The target is a DUF4102 domain-containing protein from Gammaproteobacteria, possibly a single domain of it: MPLTDTAVRQAKPEDKGYSLSDSAGLSLFVATNGTKAWHFRFKWQEQQPRISLGIYPDISLKDARTRRNQARTITFPDASDPVAEQVQLWD

The starting binder is a nanobody (VHH): QVQLQESGGGLVQAGGSLRLSCAASGTTISINGDGWYRQAPGKERELVASIDDDGTTNYADSVKGRFTISRDNAKNTVYLQMNSLKPEDTAVYYCAVIASGRGPSSPIEAYWGQGTQVTVSS

The predicted pose of the binder on its target:
Amino acid sequence: MPLTDTAVRQAKPEDKGYSLSDSAGLSLFVATNGTKAWHFRFKWQEQQPRISLGIYPDISLKDARTRRNQARTITFPDASDPVAEQVQLWD
Amino acid sequence: QVQLQESGGGLVQAGGSLRLSCAASGTTISINGDGWYRQAPGKERELVASIDDDGTTNYADSVKGRFTISRDNAKNTVYLQMNSLKPEDTAVYYCAVIASGRGPSSPIEAYWGQGTQVTVSS
Repeated sequence: MPLTDTAVRQAKPEDKGYSLSDSAGLSLFVATNGTKAWHFRFKWQEQQPRISLGIYPDISLKDARTRRNQARTITFPDASDPVAEQVQLWD
Repeated sequence: QVQLQESGGGLVQAGGSLRLSCAASGTTISINGDGWYRQAPGKERELVASIDDDGTTNYADSVKGRFTISRDNAKNTVYLQMNSLKPEDTAVYYCAVIASGRGPSSPIEAYWGQGTQVTVSS
């Protein structure tokens, strides 16, 4: 279920860090100290590399989704190269 | 803009080691997503290793146990230590950094180095 602005704003720190999923590899990580960081994960060779897209509230949910879309295009090889099969976006 | 300076490539015999460096400059804010890619002639560019902002590392199966990626945040530099090199590791190695400009609404972009040649002879 995609995140809402309300869900992001109201997420509270817990005893362990946890993530709330949005869509297409975007999630909000809530640290134990209350920091809320946007992460983009993609599946690669049975691993999930992660890119940080910034910190809420400086980076809003809307801005994070925009950055996620940009990151999806960046993590693939250049379109002029042979077709790359190594990177798979999580959806 | 971000400028990337790669170094450390060269010619080495099989079984040898090289350490690649990629120093980033010109950015005030970096979105972590640093990685090393390689491309052999006539082949696809492939991700070799990446390192997350919390230090978590990811490796291509072909290099696991032989290569180590690390980052020095104070120097804005990413390293690739390559041990037990094989002829099939011969390629141009590229570093990539994902970064944003100043301010929270700046777009993110990928920045690529010019590449450094690694040649492993038998």

The target site combines strand residues (Phe42 and Arg50 through Leu53), loop residues (including Trp44, Gln45, Gln47, Pro49 and Ile74) and a helical face (Asp63, Thr66, Arg67, Gln70 and Ala71). Numbering runs sequentially along each chain, without an antibody scheme. All structures and binding effects here are computed rather than measured, and may be mistaken.

Each variant mutates the baseline, the best binder so far, which is replaced only when a variant comes out ahead.

## Variant 1

Problem: What is the effect of threonine in place of Ser100 and arginine in place of Glu109, both in CDR3?

Solution: Predicted binding is about the same, and the baseline stays. Old and new side chains alike only graze target Arg67 and Ile74, respectively, which may explain why even a charge reversal matters little. The pose shifts, with binder Asn32 gaining a hydrogen bond to the target's Ser52 backbone and binder Ile108 leaving target Ala71.

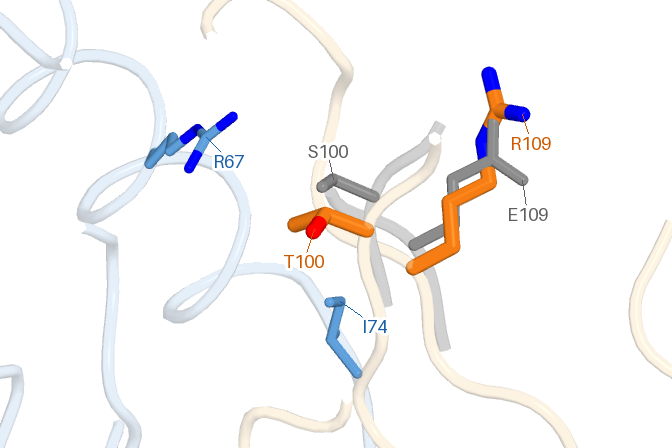
Binder mutations Ser100Thr and Glu109Arg near target Arg67 and Ile74, with old side chains gray, new ones orange and target residues blue. In every panel, a dashed line is a polar contact in that particular model; the text goes by what most predictions agree on, which may be fewer bonds.

## Variant 2

Problem: What happens with alanine in place of Asp54 in CDR2, plus glycine in place of Ser100, tryptophan in place of Ile108 and serine in place of Glu109 in CDR3?

Solution: The set is expected to hurt badly and is dropped. In the baseline, Asp54 forms a salt bridge with target Arg50, and Ile108 packs against target Arg67, Gln70, Ala71 and Ile74. Lost charge or added bulk could be responsible, but the variant has no reliable pose to inspect.

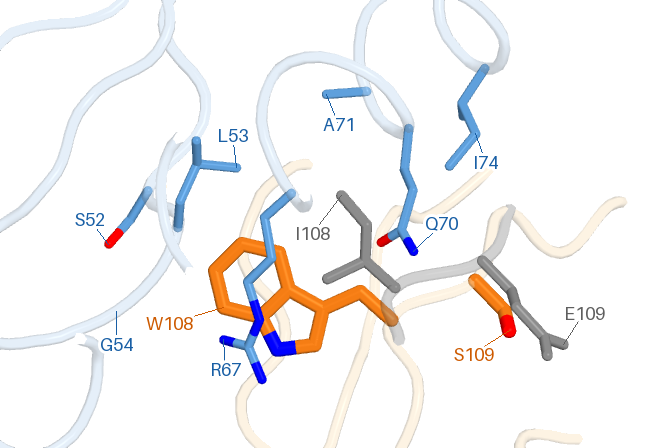
Ile108Trp and Glu109Ser laid onto the baseline pose, near target Arg67, Gln70, Ala71 and Ile74.

## Variant 3

Problem: How does the binder fare with serine in place of Asp53 in CDR2 and leucine in place of Ala110 in CDR3?

Solution: It comes out behind in the prediction and is set aside. Serine cannot keep Asp53's salt bridge to target Arg50, while leucine enlarges a side chain resting on target Ile74. With the pose uncertain, either could be the cause.

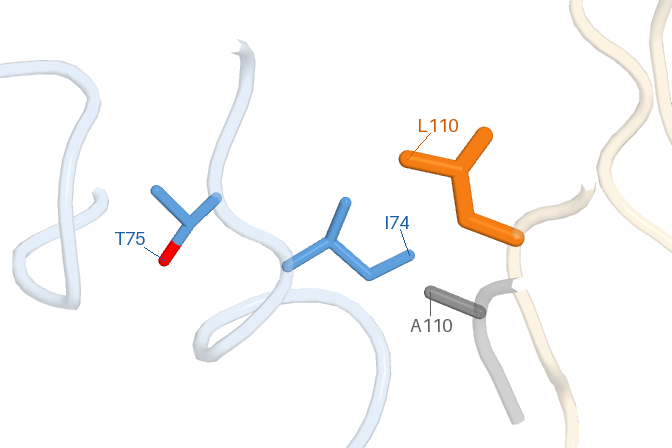
Ala110Leu beside target Ile74 and Thr75.

## Variant 4

Problem: What if serine in place of Asp53 is paired with tryptophan in place of Ile98 in CDR3?

Solution: This pair is predicted to impair binding, so the baseline holds. Ile98 lies against target Ile51 and Ile74, but the tryptophan cannot be placed with confidence. Ser53, shared with variant 3, is a suspect, though it is never tested alone.

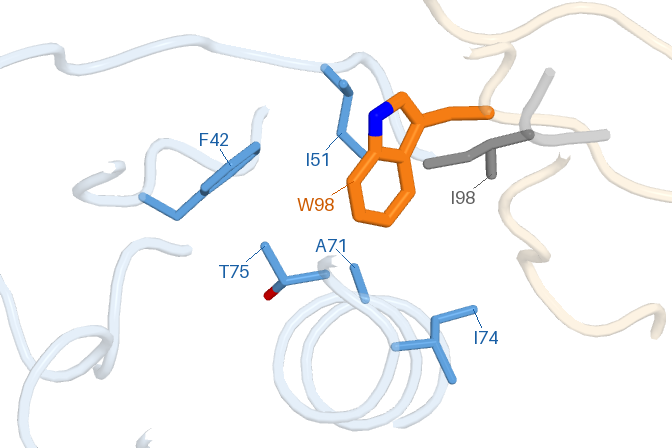
Ile98Trp among target Phe42, Ile51, Ala71, Ile74 and Thr75.

## Variant 5

Problem: What follows from glutamine in place of Asn58 in CDR2, with glutamate in place of both Gly103 and Ser106 and histidine in place of Ile108 in CDR3?

Solution: Affinity is expected to fall sharply, and nothing is kept. In the baseline, Asn58 packs on target Trp44 and Pro49, while Gly103 brushes target Arg67 and Ser106's backbone bonds to it. Glutamates near an arginine might seem attractive, yet no dependable pose emerges. Polar histidine may be a poor substitute for Ile108's hydrophobic packing.

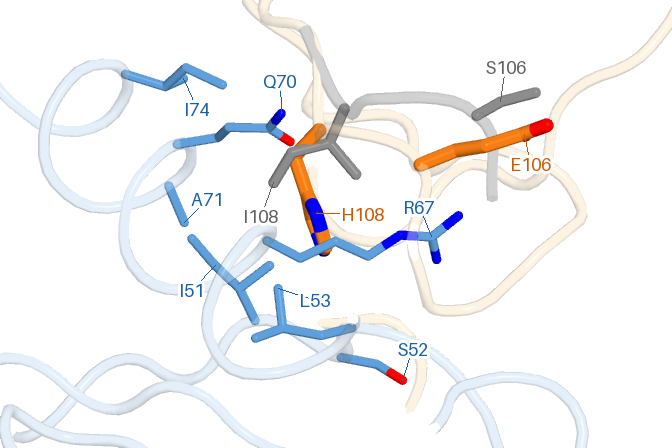
Ile108His and Ser106Glu laid onto the baseline pose, near target Leu53, Arg67, Gln70 and Ala71.

## Variant 6

Problem: What is predicted for threonine in place of Asp54 with proline in place of Ile98?

Solution: The variant comes out far behind in the prediction and is discarded. Threonine has no charge to offer target Arg50, and proline may distort the base of CDR3, where Ile98 meets target Ile51 and Ile74. Both are inferences, since the pose is unresolved.

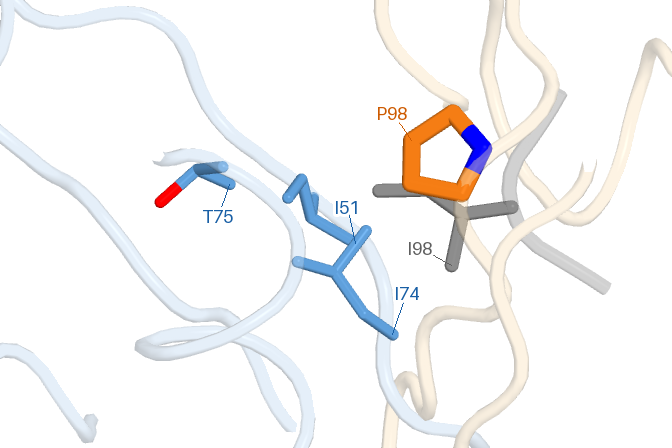
Ile98Pro laid onto the baseline pose, near target Ile51, Ile74 and Thr75.

## Variant 7

Problem: What does glycine in place of both Ser50 and Asp52 do in CDR2?

Solution: It is expected to make little difference, and the baseline stands. Ser50's slight touch on target Pro49 disappears, as do Asp52's packing and hydrogen bond at target Arg50. A shifted pose may compensate: binder Asn32 and Asn58 gain hydrogen bonds to target Ser52 and Gln47, while binder Ile108 trades packing on target Gln70 for Leu53.

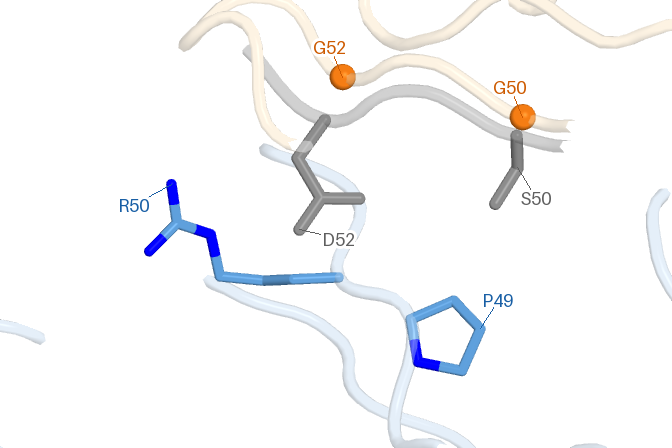
Asp52Gly and Ser50Gly opposite target Pro49 and Arg50.

## Variant 8

Problem: What comes of asparagine in place of Asp52 with threonine in place of Ser105 in CDR3?

Solution: The prediction is roughly level, so neither mutation is adopted. Asparagine keeps aspartate's packing on target Arg50 and the hydrogen bond to its backbone, suggesting that charge is dispensable here. Thr105 only skims target Asp63, where serine had no lasting contact.

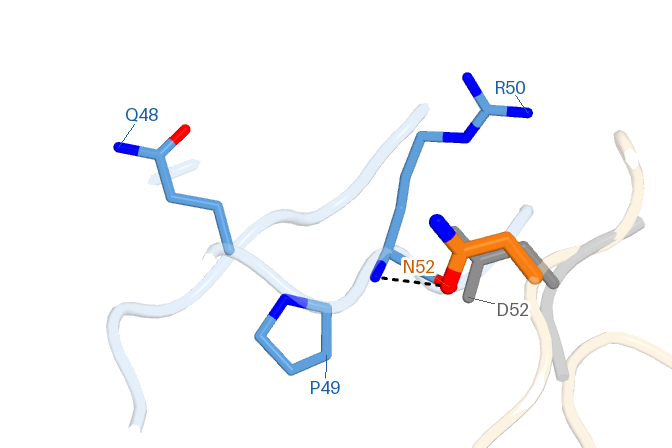
Asp52Asn beside target Gln48, Pro49 and Arg50.

## Variant 9

Problem: How does glutamate in place of Asp54 perform alongside proline in place of Ile98?

Solution: The combination is expected to reduce affinity and is not kept. Glutamate preserves the charge facing target Arg50, and the setback is smaller than with threonine in variant 6, hinting that this charge matters. The shared proline may still spoil packing on target Ile51 and Ile74, though no trustworthy pose confirms it.

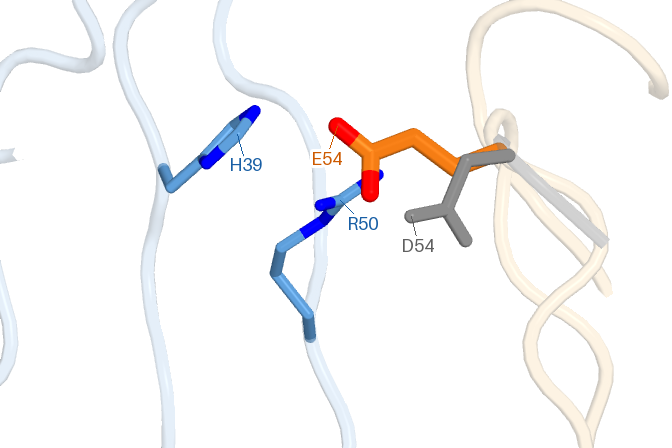
Asp54Glu laid onto the baseline pose, near target His39 and Arg50.

## Variant 10

Problem: What is the result of aspartate in place of both Ser50 and Asn58?

Solution: These mutations are predicted to impair binding severely and are abandoned. The original residues face target Pro49 and, for Asn58, Trp44. The model settles on no clear pose, but burying two negative charges against nonpolar rings is plausibly costly.

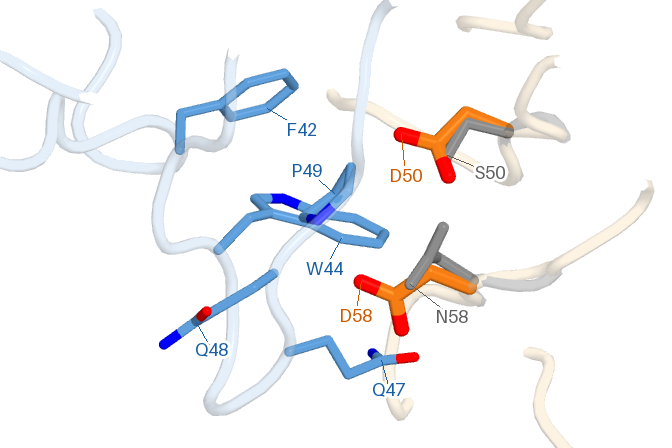
Asn58Asp and Ser50Asp laid onto the baseline pose, near target Trp44, Gln47 and Pro49.

## Variant 11

Problem: What happens with histidine in place of Ser50 and tryptophan in place of Tyr59 in CDR2?

Solution: The pair is expected to help and becomes the baseline. Where serine grazed target Pro49, His50 packs against it and hydrogen-bonds to the target's Arg50 backbone. Trp59 keeps tyrosine's backbone bond to target Gln47, and binder Asn32 gains a bond to the target's Ser52 backbone. Histidine's longer reach and polar ring offer a likely explanation, although its effect is not isolated.

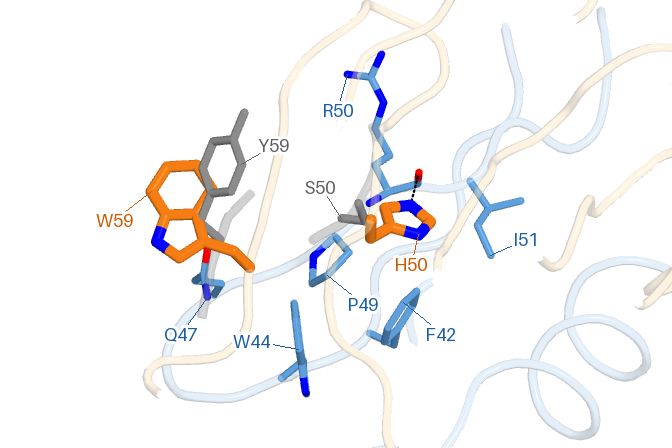
Tyr59Trp and Ser50His near target Trp44, Gln47, Pro49 and Arg50.

## Variant 12

Problem: What does leucine in place of Thr56 do by itself in CDR2?

Solution: Leucine comes out ahead in the prediction and is carried forward. Neither side chain touches the target consistently, so the contacts do not explain the gain.

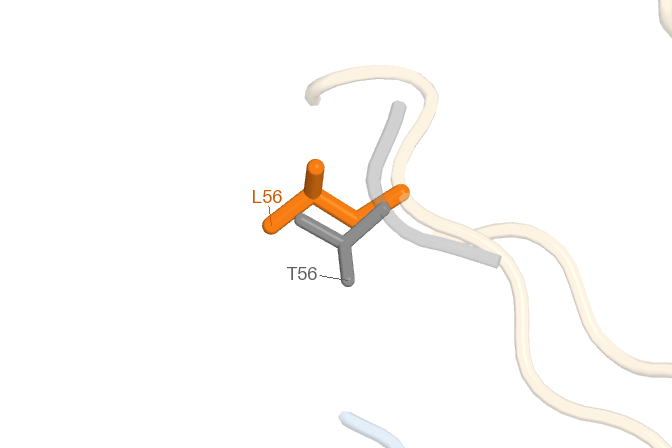
Thr56Leu, with no target residue close enough to draw.

## Variant 13

Problem: What about arginine in place of Ile31 in CDR1 with isoleucine in place of Asp52?

Solution: Affinity is expected to drop steeply, and the baseline is retained. Arg31 loses isoleucine's light touch on target Ser52. Ile52 packs on target His39, Arg50 and Ile51, but the salt bridge that Asp52 makes to Arg50 in this baseline is gone, as is binder Asp54's. Since glycine and asparagine were tolerated at binder position 52, a branched hydrophobe disturbing its neighbors is a likelier cause than lost charge alone. Arg31 may also contribute.

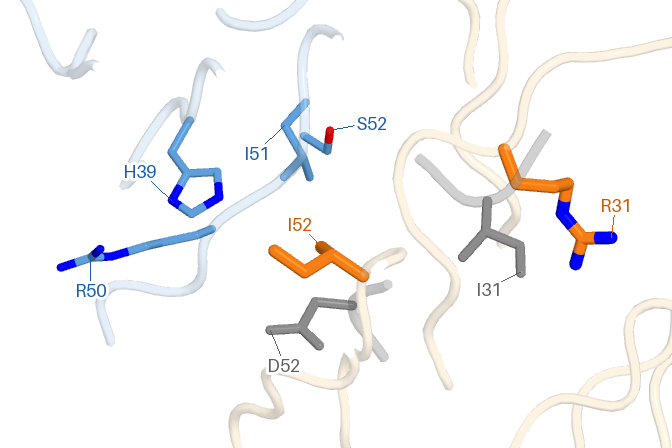
Asp52Ile and Ile31Arg near target His39, Arg50, Ile51 and Ser52.

## Variant 14

Problem: What is the effect of phenylalanine in place of Trp59, tryptophan in place of Ile98, threonine in place of Ser100 and leucine in place of Ala110?

Solution: Together they are predicted to improve binding, and all enter the baseline. Trp98 extends isoleucine's packing on target Ile51 and Ile74 to Phe42, Ala71 and Thr75, suggesting that this hydrophobic patch has room for a large ring. Leu110 stays on target Ile74, Thr100 now packs on target Arg67, and Phe59 keeps the backbone bond to target Gln47.

The pose shifts, bringing binder framework residues Tyr37 and Arg45 to the target's Trp44 loop while costing binder Asp53 its salt bridge and binder Asn58 its contacts with target Trp44 and Gln47. Trp98 and Leu110 each fared poorly alongside Ser53, so those setbacks may reflect the serine or the earlier background.

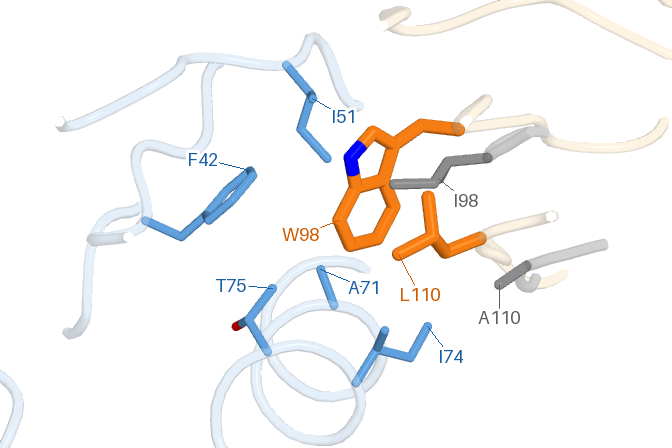
Ile98Trp and Ala110Leu against target Phe42, Ile51, Ala71, Ile74 and Thr75.

## Variant 15

Problem: How does CDR3 respond to proline in place of Thr100 and leucine in place of Gly101?

Solution: The change is expected to enhance affinity, making this the baseline. Direct contact actually shrinks: Pro100 only brushes target Arg67, and Leu101 loses glycine's slight touch on it. As the pose moves, the new framework contacts vanish, but binder Asp53 regains target Arg50 and binder Asn58 regains target Trp44 and Gln47. Both mutations restrict the backbone, which may steady the loop.

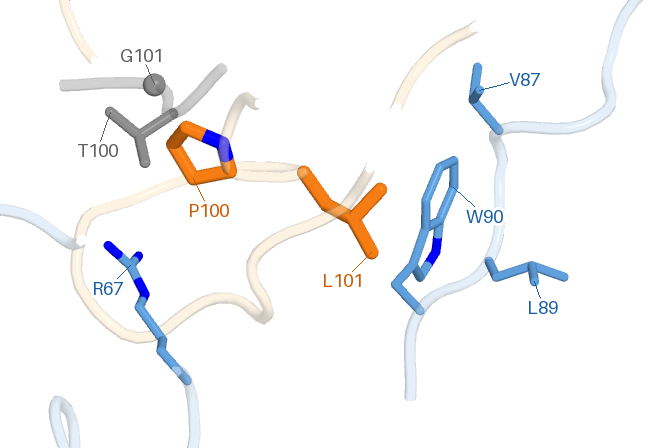
Thr100Pro and Gly101Leu with target Arg67, Val87, Leu89 and Trp90, the old binder laid onto the new pose.

## Variant 16

Problem: What follows from valine in place of Ser105 and tyrosine in place of Ile108?

Solution: The variant falls far behind in the prediction and is rejected. Val105 loses serine's faint contacts with target Asp63 and Arg67, and binder Pro107 leaves target Gln70. Yet Tyr108 keeps isoleucine's contacts with target Leu53, Arg67 and Gln70 and adds a hydrogen bond to the target's Ser52 backbone, so contacts hardly explain the loss. Every ring tried at binder position 108 accompanies a large setback, though always with other mutations.

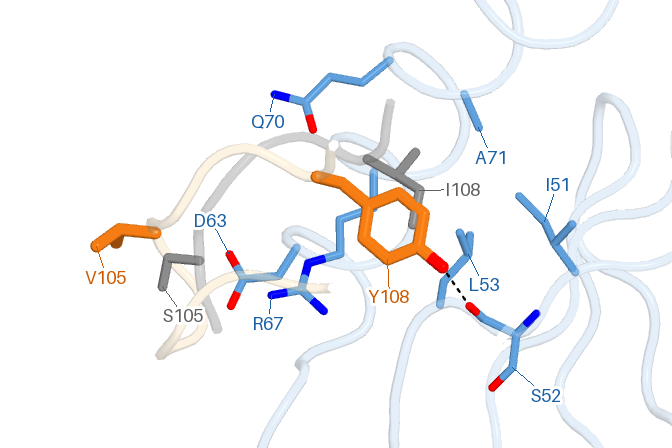
Ile108Tyr and Ser105Val near target Ser52, Leu53, Asp63, Arg67 and Gln70.

## Variant 17

Problem: What does tyrosine in place of Leu101 do alone?

Solution: Tyrosine is expected to hurt, so leucine stays. The ring reaches target Gly54, Ile55 and Ile59, where leucine had no steady contact. However, the pose shifts, and binder Pro107 and Ile108 lose their packing on target Gln70 and Leu53, respectively. The new contacts may come at the expense of the loop's fit on the helix.

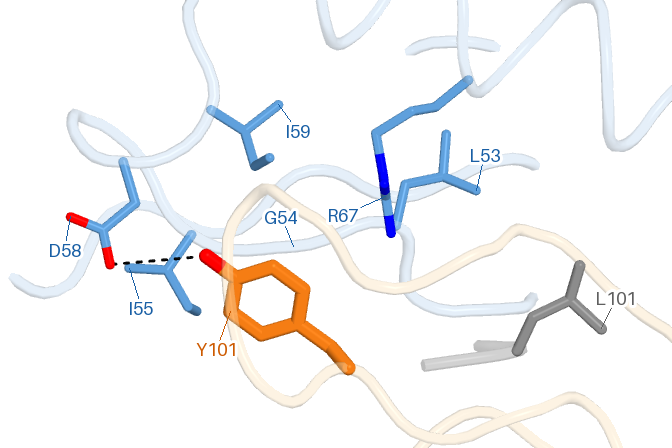
Leu101Tyr near target Gly54, Ile55 and Ile59, the old binder laid onto the new pose.

## Variant 18

Problem: What comes of methionine in place of Asn32 in CDR1 with valine in place of Phe59?

Solution: Binding is predicted to improve, and both mutations are kept. Met32 retains the backbone-to-backbone hydrogen bond with target Ser52, exchanging asparagine's side-chain bond for packing. Val59 preserves the backbone bond to target Gln47, which needs no aromatic ring. In the shifted pose, binder Ile108 leaves target Leu53 to pack on Gln70 and Ala71, while binder Pro107 loses target Gln70. This reseating may contribute, but neither mutation can be credited alone.

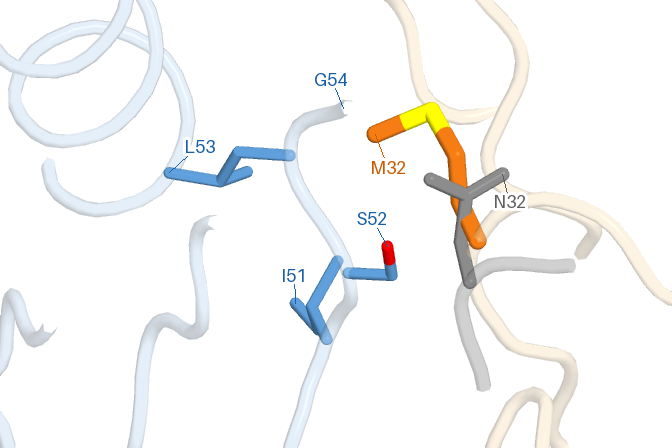
Asn32Met beside target Ile51, Ser52, Leu53 and Gly54.

## The resulting binder

Variant 18 is the best overall, far ahead of the start in the prediction and with a confidently modelled interface. It carries Met32, His50, Leu56, Val59, Trp98, Pro100, Leu101 and Leu110.

Its sequence is: QVQLQESGGGLVQAGGSLRLSCAASGTTISIMGDGWYRQAPGKERELVAHIDDDGLTNVADSVKGRFTISRDNAKNTVYLQMNSLKPEDTAVYYCAVWAPLRGPSSPIELYWGQGTQVTVSS

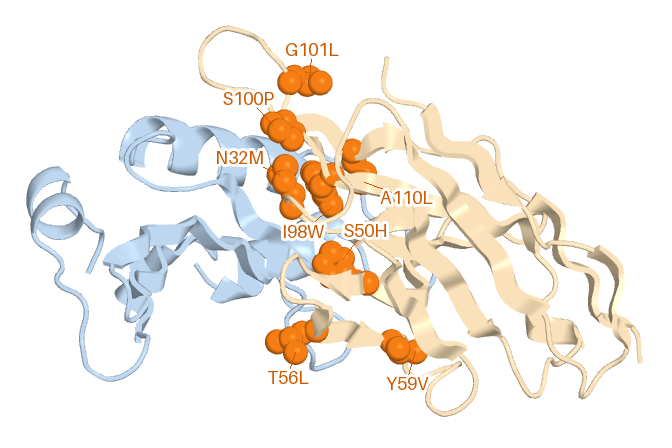
The final complex, with the target pale blue, the binder pale orange and side chains that differ from the start shown as orange spheres.

## What this target wants

The predictions favor an acidic CDR2 around target Arg50, with binder Asp52, Asp53 and Asp54 all forming salt bridges, though Asp52 appears the most dispensable. Beside them, histidine at binder position 50 suits target Pro49 and the Arg50 backbone, while neutral Asn58 and framework Leu47 and Ala60 cover target Trp44.

The hydrophobic patch around target Ile51, Ala71 and Ile74 favors nonpolar bulk, supplied by binder Trp98 and Leu110, while aliphatic Ile108 fits the helix at target Arg67, Gln70 and Ala71. Binder positions 32, 59, 61 and 106 hydrogen-bond through their backbones, and position 59 accepts varied hydrophobic side chains. Leu56, Pro100 and Leu101 are favored despite little direct contact.

In the binder, the predictions disfavor tyrosine at 101 and, on evidence from combined mutations only, uncharged residues at 53 or 54, aspartates at 50 and 58, isoleucine at 52, proline at 98 and rings at 108.